Client: A methionine set among histidines stands out at this site on a copper(I)-binding protein from Alphaproteobacteria.

The target is: MSLKSTLLAALAVTALGLPALAQDIDVMDAYARSASPMAKTGAAFMLINNTGDADDRLIEARSPMGKLVQLHTHIQNAEGVMKMTHVEEGFVVPAGETLVLQRGGNHVMFMGLDKGFEMGDTVPLTLVFEKSGEITLDVPVDPTRKPKEGHGKMHGSGN

My starting minibinder is: QNFDFVWVMFSEEQIFEIMDLAREALKNGDKEEFDQLMQILFNSALIGNDIPELKAAFKWLEDNQ

Computed backbone of the complex, before any changes:
Amino acid sequence: MSLKSTLLAALAVTALGLPALAQDIDVMDAYARSASPMAKTGAAFMLINNTGDADDRLIEARSPMGKLVQLHTHIQNAEGVMKMTHVEEGFVVPAGETLVLQRGGNHVMFMGLDKGFEMGDTVPLTLVFEKSGEITLDVPVDPTRKPKEGHGKMHGSGN
Amino acid sequence: QNFDFVWVMFSEEQIFEIMDLAREALKNGDKEEFDQLMQILFNSALIGNDIPELKAAFKWLEDNQ
């Protein structure tokens, strides 16, 4: 093999190996709510679709709203009590799949609000993905959404 | 300031018990306990199931502030 053929093959492999653009992640049907204007907490829910062929991971959520924004999930302890906790490792978004953030499941939690989110408000939110980078949203507040109706008949997370 | 929170979702019976404690705190003028109990109820309603009685209690509270 000639040196020129080796260099061309290396350049071709490098060009084919370029990372995919951030649009492999599609965030859909996002909404936020608080239980009352008097609440100091809020939450955001959404569908996160990965159309790429590699797994990604939602690792962080950021917002100027509130003093702390975290990824949370629910766990059931040995006594059958449902508890909500911070998920420091984030949420995997498997290739070709949709991650569901919904009431009673995984969600974005806003803490230390001066007042609760109200209908008509928009919540700026940045989602940070390990591979795809940052996606910024203006999330509408909709306190009227029911757990299942807000995401098109999707039943809760799997077992 | 880092906040590590574990939030508990309550049954309807437990929610009613917390609502009773909040009403008693309000009656006794214990504003700090009332506020704390109300934030617990707000957090339970935020991420869990809709409970009409809880929504009614929140509405009453807003109207009587």
């Amino acid at each position: 093999m000639s040196l020129k053929s080796t260099l061309l093959a290396a350049l071709a492999v490098t060009a084919l190996g370029l990372p995919a653009l951030a649009q492999d992640i599609d965030v859909m049907d996002a909404y936020a709510r608080s239980a009352s204007p008097m609440a100091k907490t809020g939450a955001a829910f959404m569908l996160i679709n990965n159309t790429g062929d590699a797994d990604d991971r939602l690792i962080e959520a950021r917002s100027p709203m509130g003093k702390l924004v975290q990824l949370h999930t629910h766990i059931q302890n040995a006594e059958g009590v449902m508890k909500m906790t911070h998920v420091e490792e984030g949420f995997v978004v498997p290739a070709g799949e949709t991650l569901v953030l919904q009431r009673g499941g995984n969600h974005v939690m806003f803490m230390g609000l001066d007042k609760g989110f109200e209908m008509g408000d928009t919540v700026p939110l940045t989602l940070v993905f390990e591979k795809s980078g940052e996606i910024t949203l203006d999330v509408p507040v909709d306190p009227t959404r029911k757990p299942k109706e807000g995401h098109g008949k999707m039943h809760g997370s799997g077992n | 300031q880092n906040f590590d929170f574990v939030w508990v979702m309550f049954s309807e019976e437990q929610i009613f018990e917390i609502m009773d404690l909040a009403r008693e705190a309000l009656k006794n003028g214990d504003k700090e306990e009332f506020d704390q109990l109300m934030q617990i109820l707000f957090n339970s309603a935020l991420i869990g199931n809709d409970i009409p009685e809880l929504k009614a209690a929140f509405k009453w509270l807003e109207d009587n502030q």

Consultant: That is the target's Met84, which pairs backbones with the binder's Trp7. All structures and outcomes here are computed, not measured.

Client: In binder helix 2, Phe42 lies against the target's Ala35, Ser36, Met38 and Ala39, Asn43 hydrogen-bonds to its Thr41, and Ile47 touches its His74, Met84 and His107. Does the F42Y/N43V/I47L mutant hold on as well?

Consultant: Yes, and even better, as predicted. Tyr42 keeps those contacts, Val43 meets target Thr41 and Met109, and Leu47 trades target His74 for Phe45 and Met109. Added hydrophobic packing may help, though no mutation is isolated. All three carry forward.

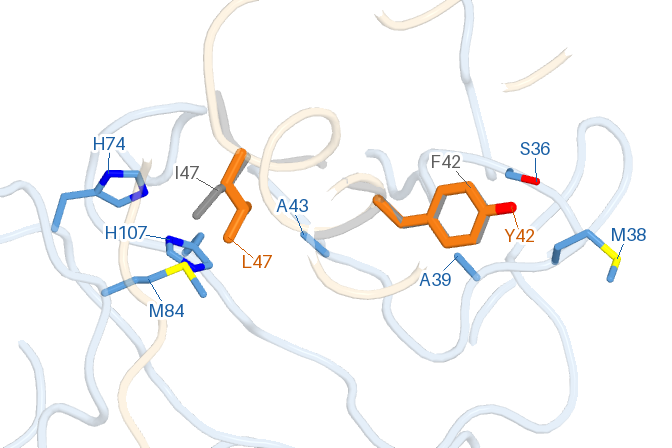
I47L and F42Y, old side chains gray and new orange, with target Met38, Met84 and His107 in blue. Throughout, dashed lines are the polar contacts of just the one model drawn; only those that persist from model to model count as bonds in the text.

Client: Binder Val8 grazes the target's Val81 to Lys83, and Tyr42 covers its Met38 loop. Might V8A/Y42F bind more poorly?

Consultant: Yes, poorer binding is expected. The binder shifts: Phe42 loses target Met38, and Phe5 replaces Trp7 opposite target Met84. That slippage may be the cost.

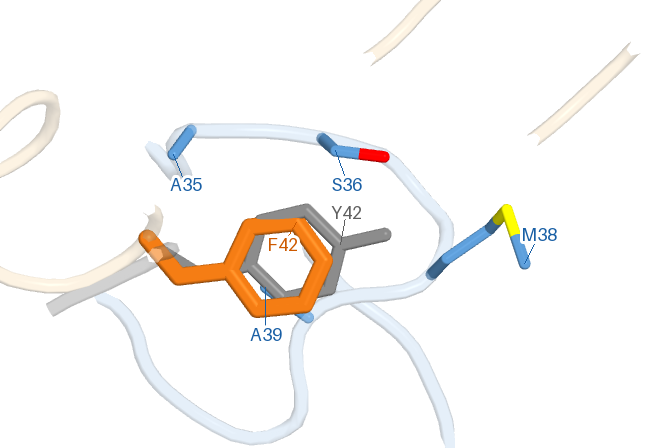
Y42F beside target Ala35, Ser36, Met38 and Ala39.

Client: Binder Ala45 hydrogen-bonds through its backbone to target Arg33 and Arg103. Is Y42F/A45L worse than the best design so far?

Consultant: Yes, it is predicted to bind worse. Phe42 keeps its contacts, while Leu45 gains target Ala35 but loses the Arg33 bond. That loss, or the missing tyrosine hydroxyl, could be responsible.

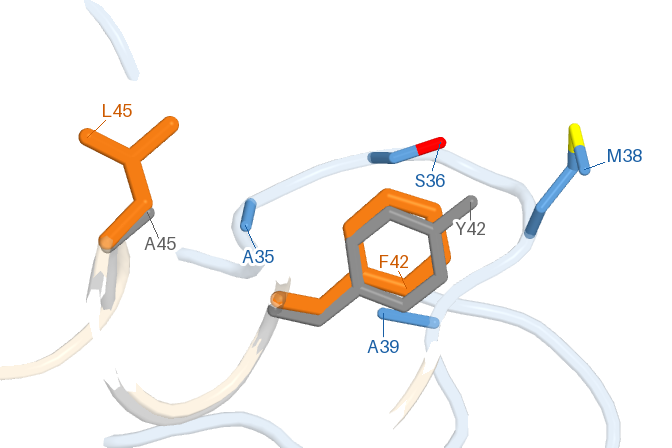
Y42F and A45L near target Ala35 and Met38.

Client: Would Y42I/L47V, changing the residues against target Met38 and Met84 respectively, compromise the hold?

Consultant: Very likely, and severely. No reliable bound arrangement is predicted. Smaller, beta-branched side chains may underfill both sites and suit the helix less.

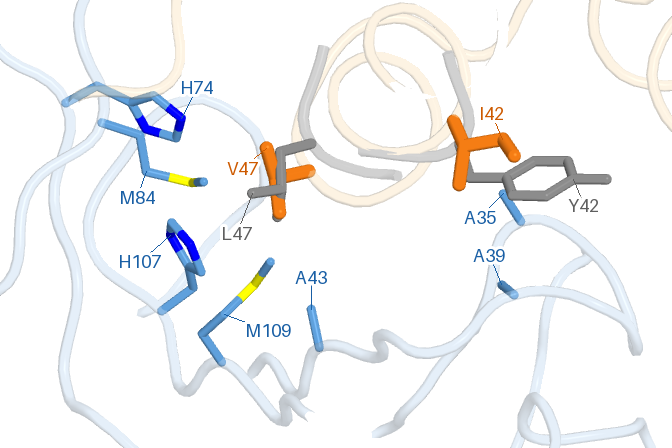
L47V and Y42I with target Ala35, Met84 and His107.

Client: In binder helix 3, Phe58 grazes target Ala35, while Glu62 hydrogen-bonds to target Ser36 and touches Met38. With Val8 changed too, does V8L/F58W/E62P hold as well?

Consultant: No, its predicted hold is weaker. Leu8 reaches target Lys83, but neither Trp58 nor Pro62 makes lasting contact. Proline removes the hydrogen bond and may disturb the helix.

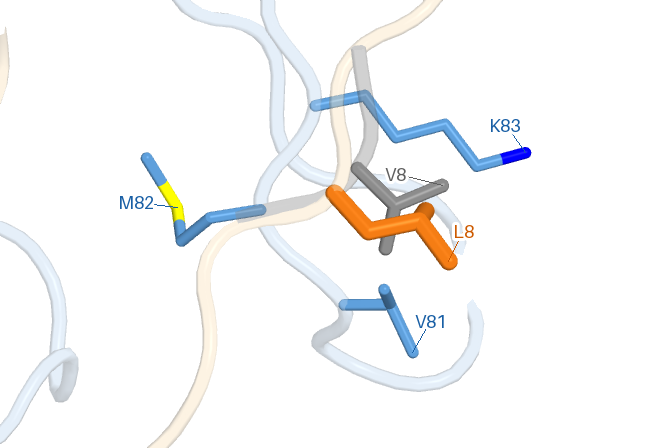
V8L beside target Val81, Met82 and Lys83.

Client: Binder Phe5 touches target Met111, and Met9 rests on target His74 and Met82, pairing backbones with the latter. Might F5V/M9L bind more poorly?

Consultant: No, predicted binding is similar. Leu9 preserves methionine's contacts, and Val5 gives up one that seems dispensable. Neither is kept.

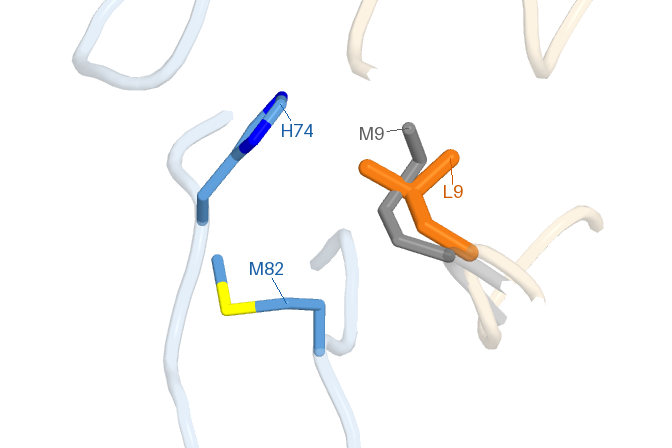
M9L beside target His74 and Met82.

Client: Binder Leu47 sits among target Phe45, Met84, His107 and Met109, and Glu62 bonds to target Ser36. Is the binder worse after L47Y/E62R?

Consultant: Yes, far worse in the prediction, with no convincing complex. Tyrosine may crowd the pocket, although the charge reversal could contribute.

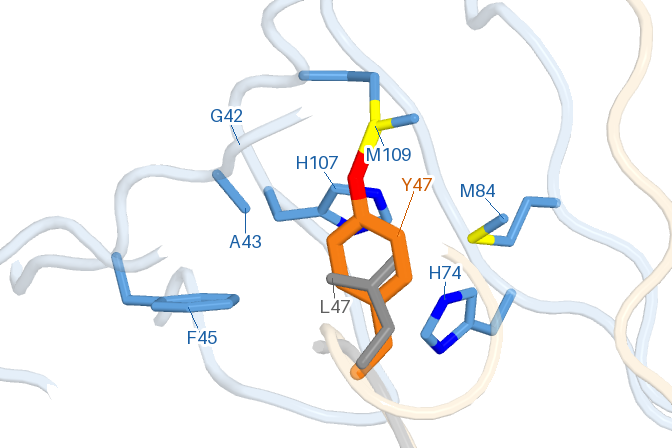
L47Y among target Phe45, Met84, His107 and Met109.

Client: Binder Met9 pairs with target Met82, Val43 touches target Thr41 and Met109, and Leu47 pairs backbones with target Gly104. Would M9Y/V43L/L47Y compromise the hold?

Consultant: Yes, a looser hold is expected. Tyr47 hydrogen-bonds to target His107, but both backbone pairings vanish and Leu43 loses target Met109. The larger rings may push the backbones apart.

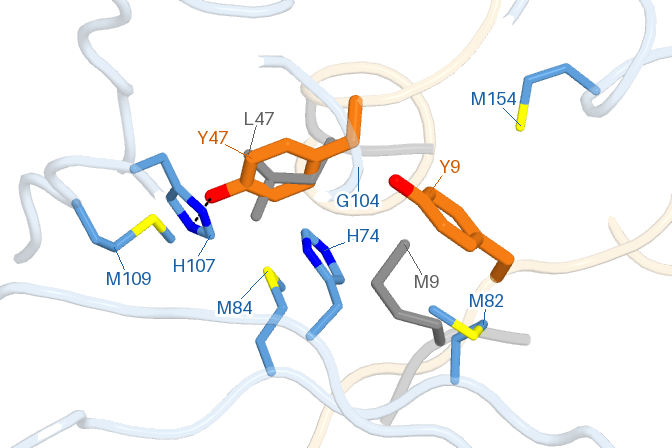
L47Y and M9Y with target Met82, Gly104 and His107.

Client: Does A45L/L47Y hold as well, changing the alanine by the target's arginines and the pocket leucine?

Consultant: No, its predicted hold is far weaker, with no dependable placement. Every Tyr47 mutant so far fares worse, suggesting a poor fit, though each carries other mutations.

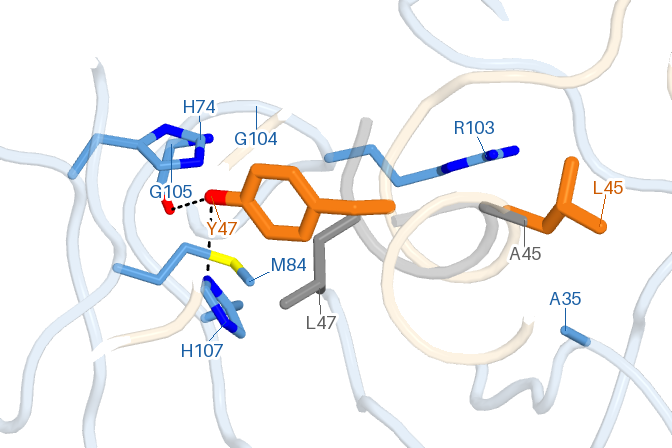
L47Y and A45L near target Ala35, Arg103 and His107.

Client: Binder Asp4 lies near target Glu88, both negative. Might D4S bind more poorly?

Consultant: No, similar binding is expected. Ser4 makes no lasting contact, so the repulsion it relieves seems unimportant. Asp4 stays.

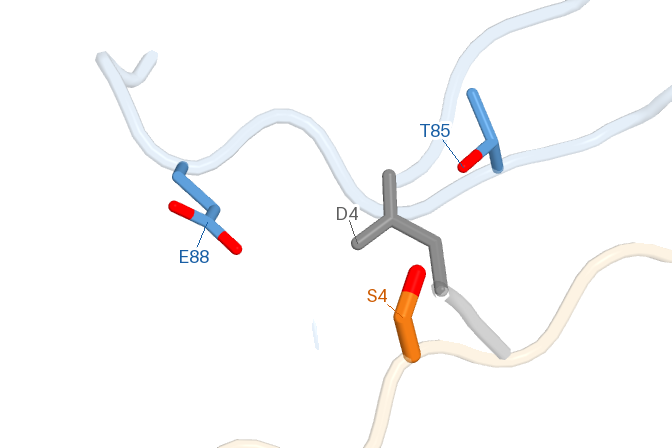
D4S near target Thr85 and Glu88.

Client: Binder Phe58 only brushes target Ala35. Is F58I worse than the best design so far?

Consultant: No, it is predicted to bind better, and carries forward. Ile58 has no persistent target partner, and the contacts don't explain the gain.

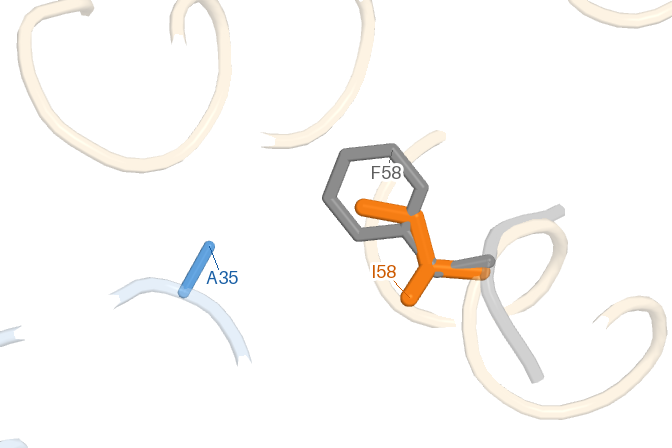
F58I near target Ala35.

Client: In the binder's loops, Asp4 now grazes target Leu68, and Asn49 target Arg103. Would D4P/N49E compromise the hold?

Consultant: Unlikely; the modelled hold tightens, and both are kept. Pro4 makes no stable contact and Glu49 merely brushes target Pro147. Loop stiffening or attraction to the target's arginines is possible, but speculative.

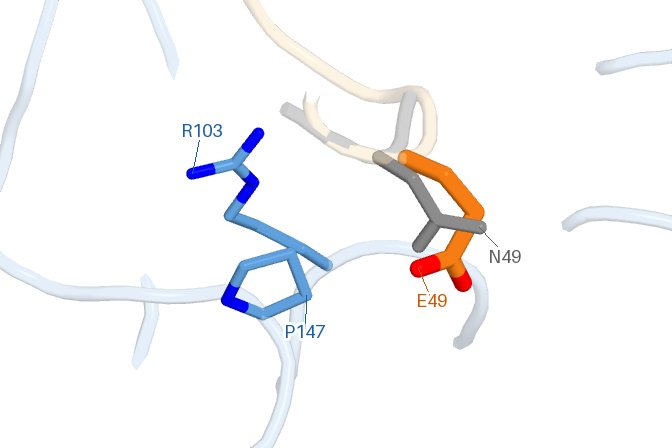
N49E near target Arg103 and Pro147.

Client: Binder Trp7 lies on target Met84 and Met111, Glu49 skims target Pro147, and Glu62 bonds to target Ser36. Does W7F/E49D/E62K hold as well?

Consultant: No, far less well, by prediction. Phe7 keeps its partners and adds target His72 and Met109, Asp49 grazes target Arg103, and Lys62 loses the Ser36 bond. The smaller ring or reversed charge may be responsible.

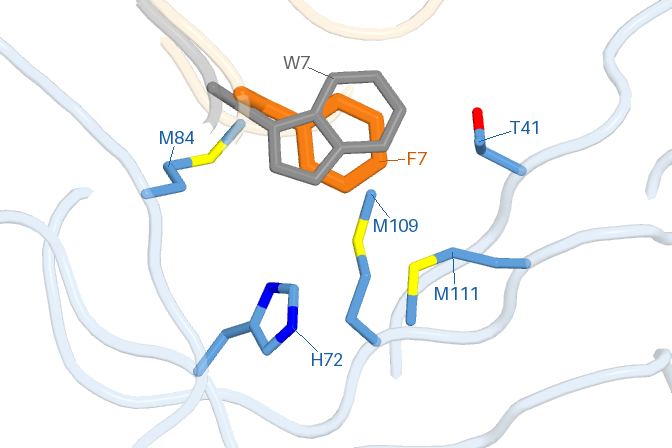
W7F among target His72, Met84, Met109 and Met111.

Client: Binder Leu46 nestles among target Arg33, Ser34, Thr41, Gly42, Ala43 and Met109, while Met9 covers target His74 and Met82 to Met84. Might M9Q/L46I bind more poorly?

Consultant: Yes, much poorer binding is expected. Gln9 hydrogen-bonds to target His74 but leaves Lys83 and Met84. Both Ile46 and Leu47 lose target Met109. Added polarity and altered branching probably loosen the hydrophobic packing.

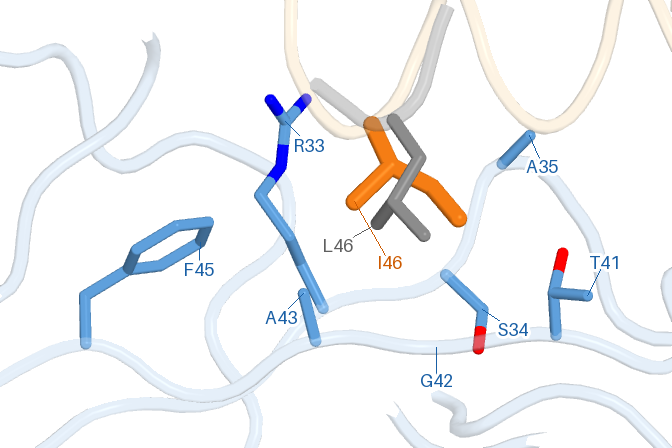
L46I among target Arg33, Ser34, Thr41 and Ala43.

Client: Binder Asp50 forms a salt bridge with target Arg103, Tyr42 covers the target's Met38 loop, and Leu47 fills its pocket. Is the binder worse after Y42D/L47F/D50L?

Consultant: Yes, predicted binding is far worse. Asp42 retains only target Ala39, and the salt bridge disappears. Phe47 packs widely but loses the bond to target Gly104. Any of these losses could matter.

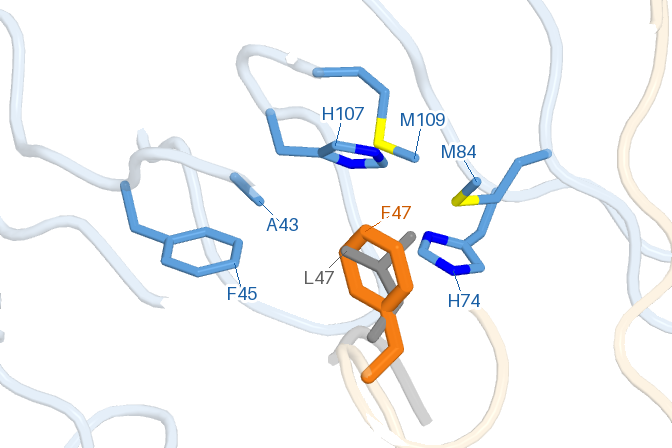
L47F among target Phe45, His74, Met84 and His107.

Client: Binder Phe5 now skims target Met84 to His86, and Phe10 has no regular contact. Would F5E/F10P compromise the hold?

Consultant: Unlikely; it is predicted to tighten, so both carry forward. Their contacts stay as before, while target Met109 passes from binder Leu47 to Val43. Proline might steady the loop, but the contacts offer no clear reason.

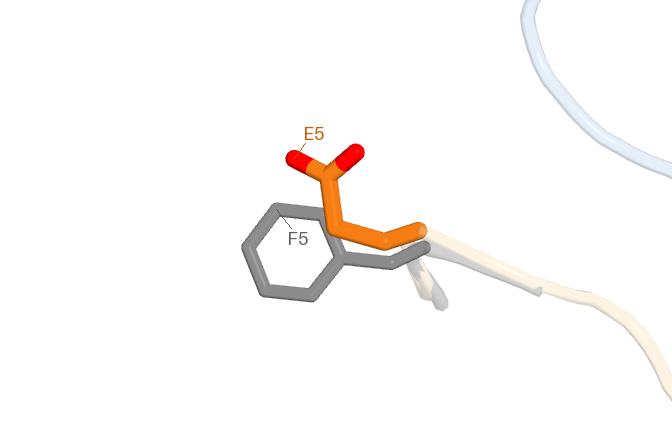
F5E, with no target residue close enough to draw.

Client: Binder Val43 touches target Met109, and Glu62 meets target Ser36 and Met38. Does V43N/E62Y hold as well?

Consultant: No, the computed hold weakens. Asn43 hydrogen-bonds to target Thr41 instead, and Tyr62 lies on target Pro37 and Met38 without the Ser36 bond. Together, the new contacts apparently fail to repay those lost.

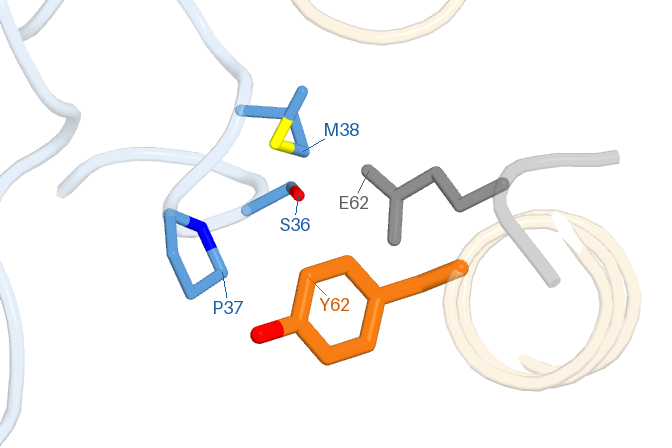
E62Y beside target Ser36, Pro37 and Met38.

Client: Which design is best overall?

Consultant: The one carrying D4P/F5E/F10P/F42Y/N43V/I47L/N49E/F58I. It is predicted to bind far better than the start, with a confidently modelled interface.

Its sequence is: QNFPEVWVMPSEEQIFEIMDLAREALKNGDKEEFDQLMQILYVSALLGEDIPELKAAIKWLEDNQ

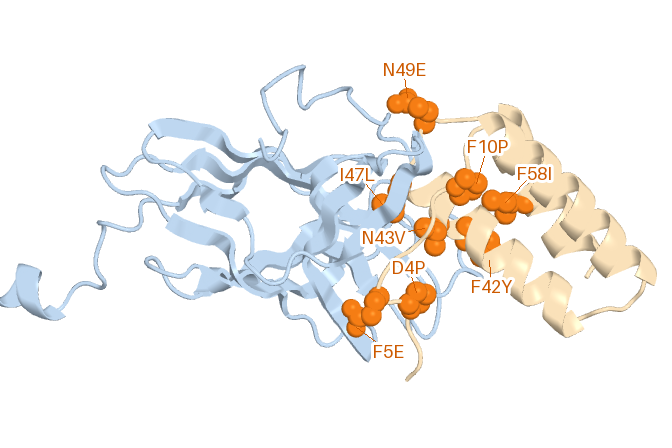
The final complex, target pale blue and binder pale orange, with side chains that differ from the start as orange spheres.

Client: What does this target want from a binder?

Consultant: The predictions favor hydrophobic packing secured by backbone hydrogen bonds. In the binder's first loop, Trp7 and methionine or leucine at position 9 pair with the target strand bearing Met82 and Met84. In helix 2, Tyr42 covers the target's Met38 loop, Val43 and Leu46 meet its Met109, and Leu47 fits between its His74 and His107. At the edges, Asp50 pairs with target Arg103, and Glu62 with target Ser36. Isoleucine is favored over phenylalanine at binder position 58, despite making no lasting contact.

In the binder, the predictions discourage aromatics at 47, beta-branching at 46 or 47, leucine at 45, small residues at 42 and positive charge at 62. Most of these preferences come from combined mutations, so each remains an inference.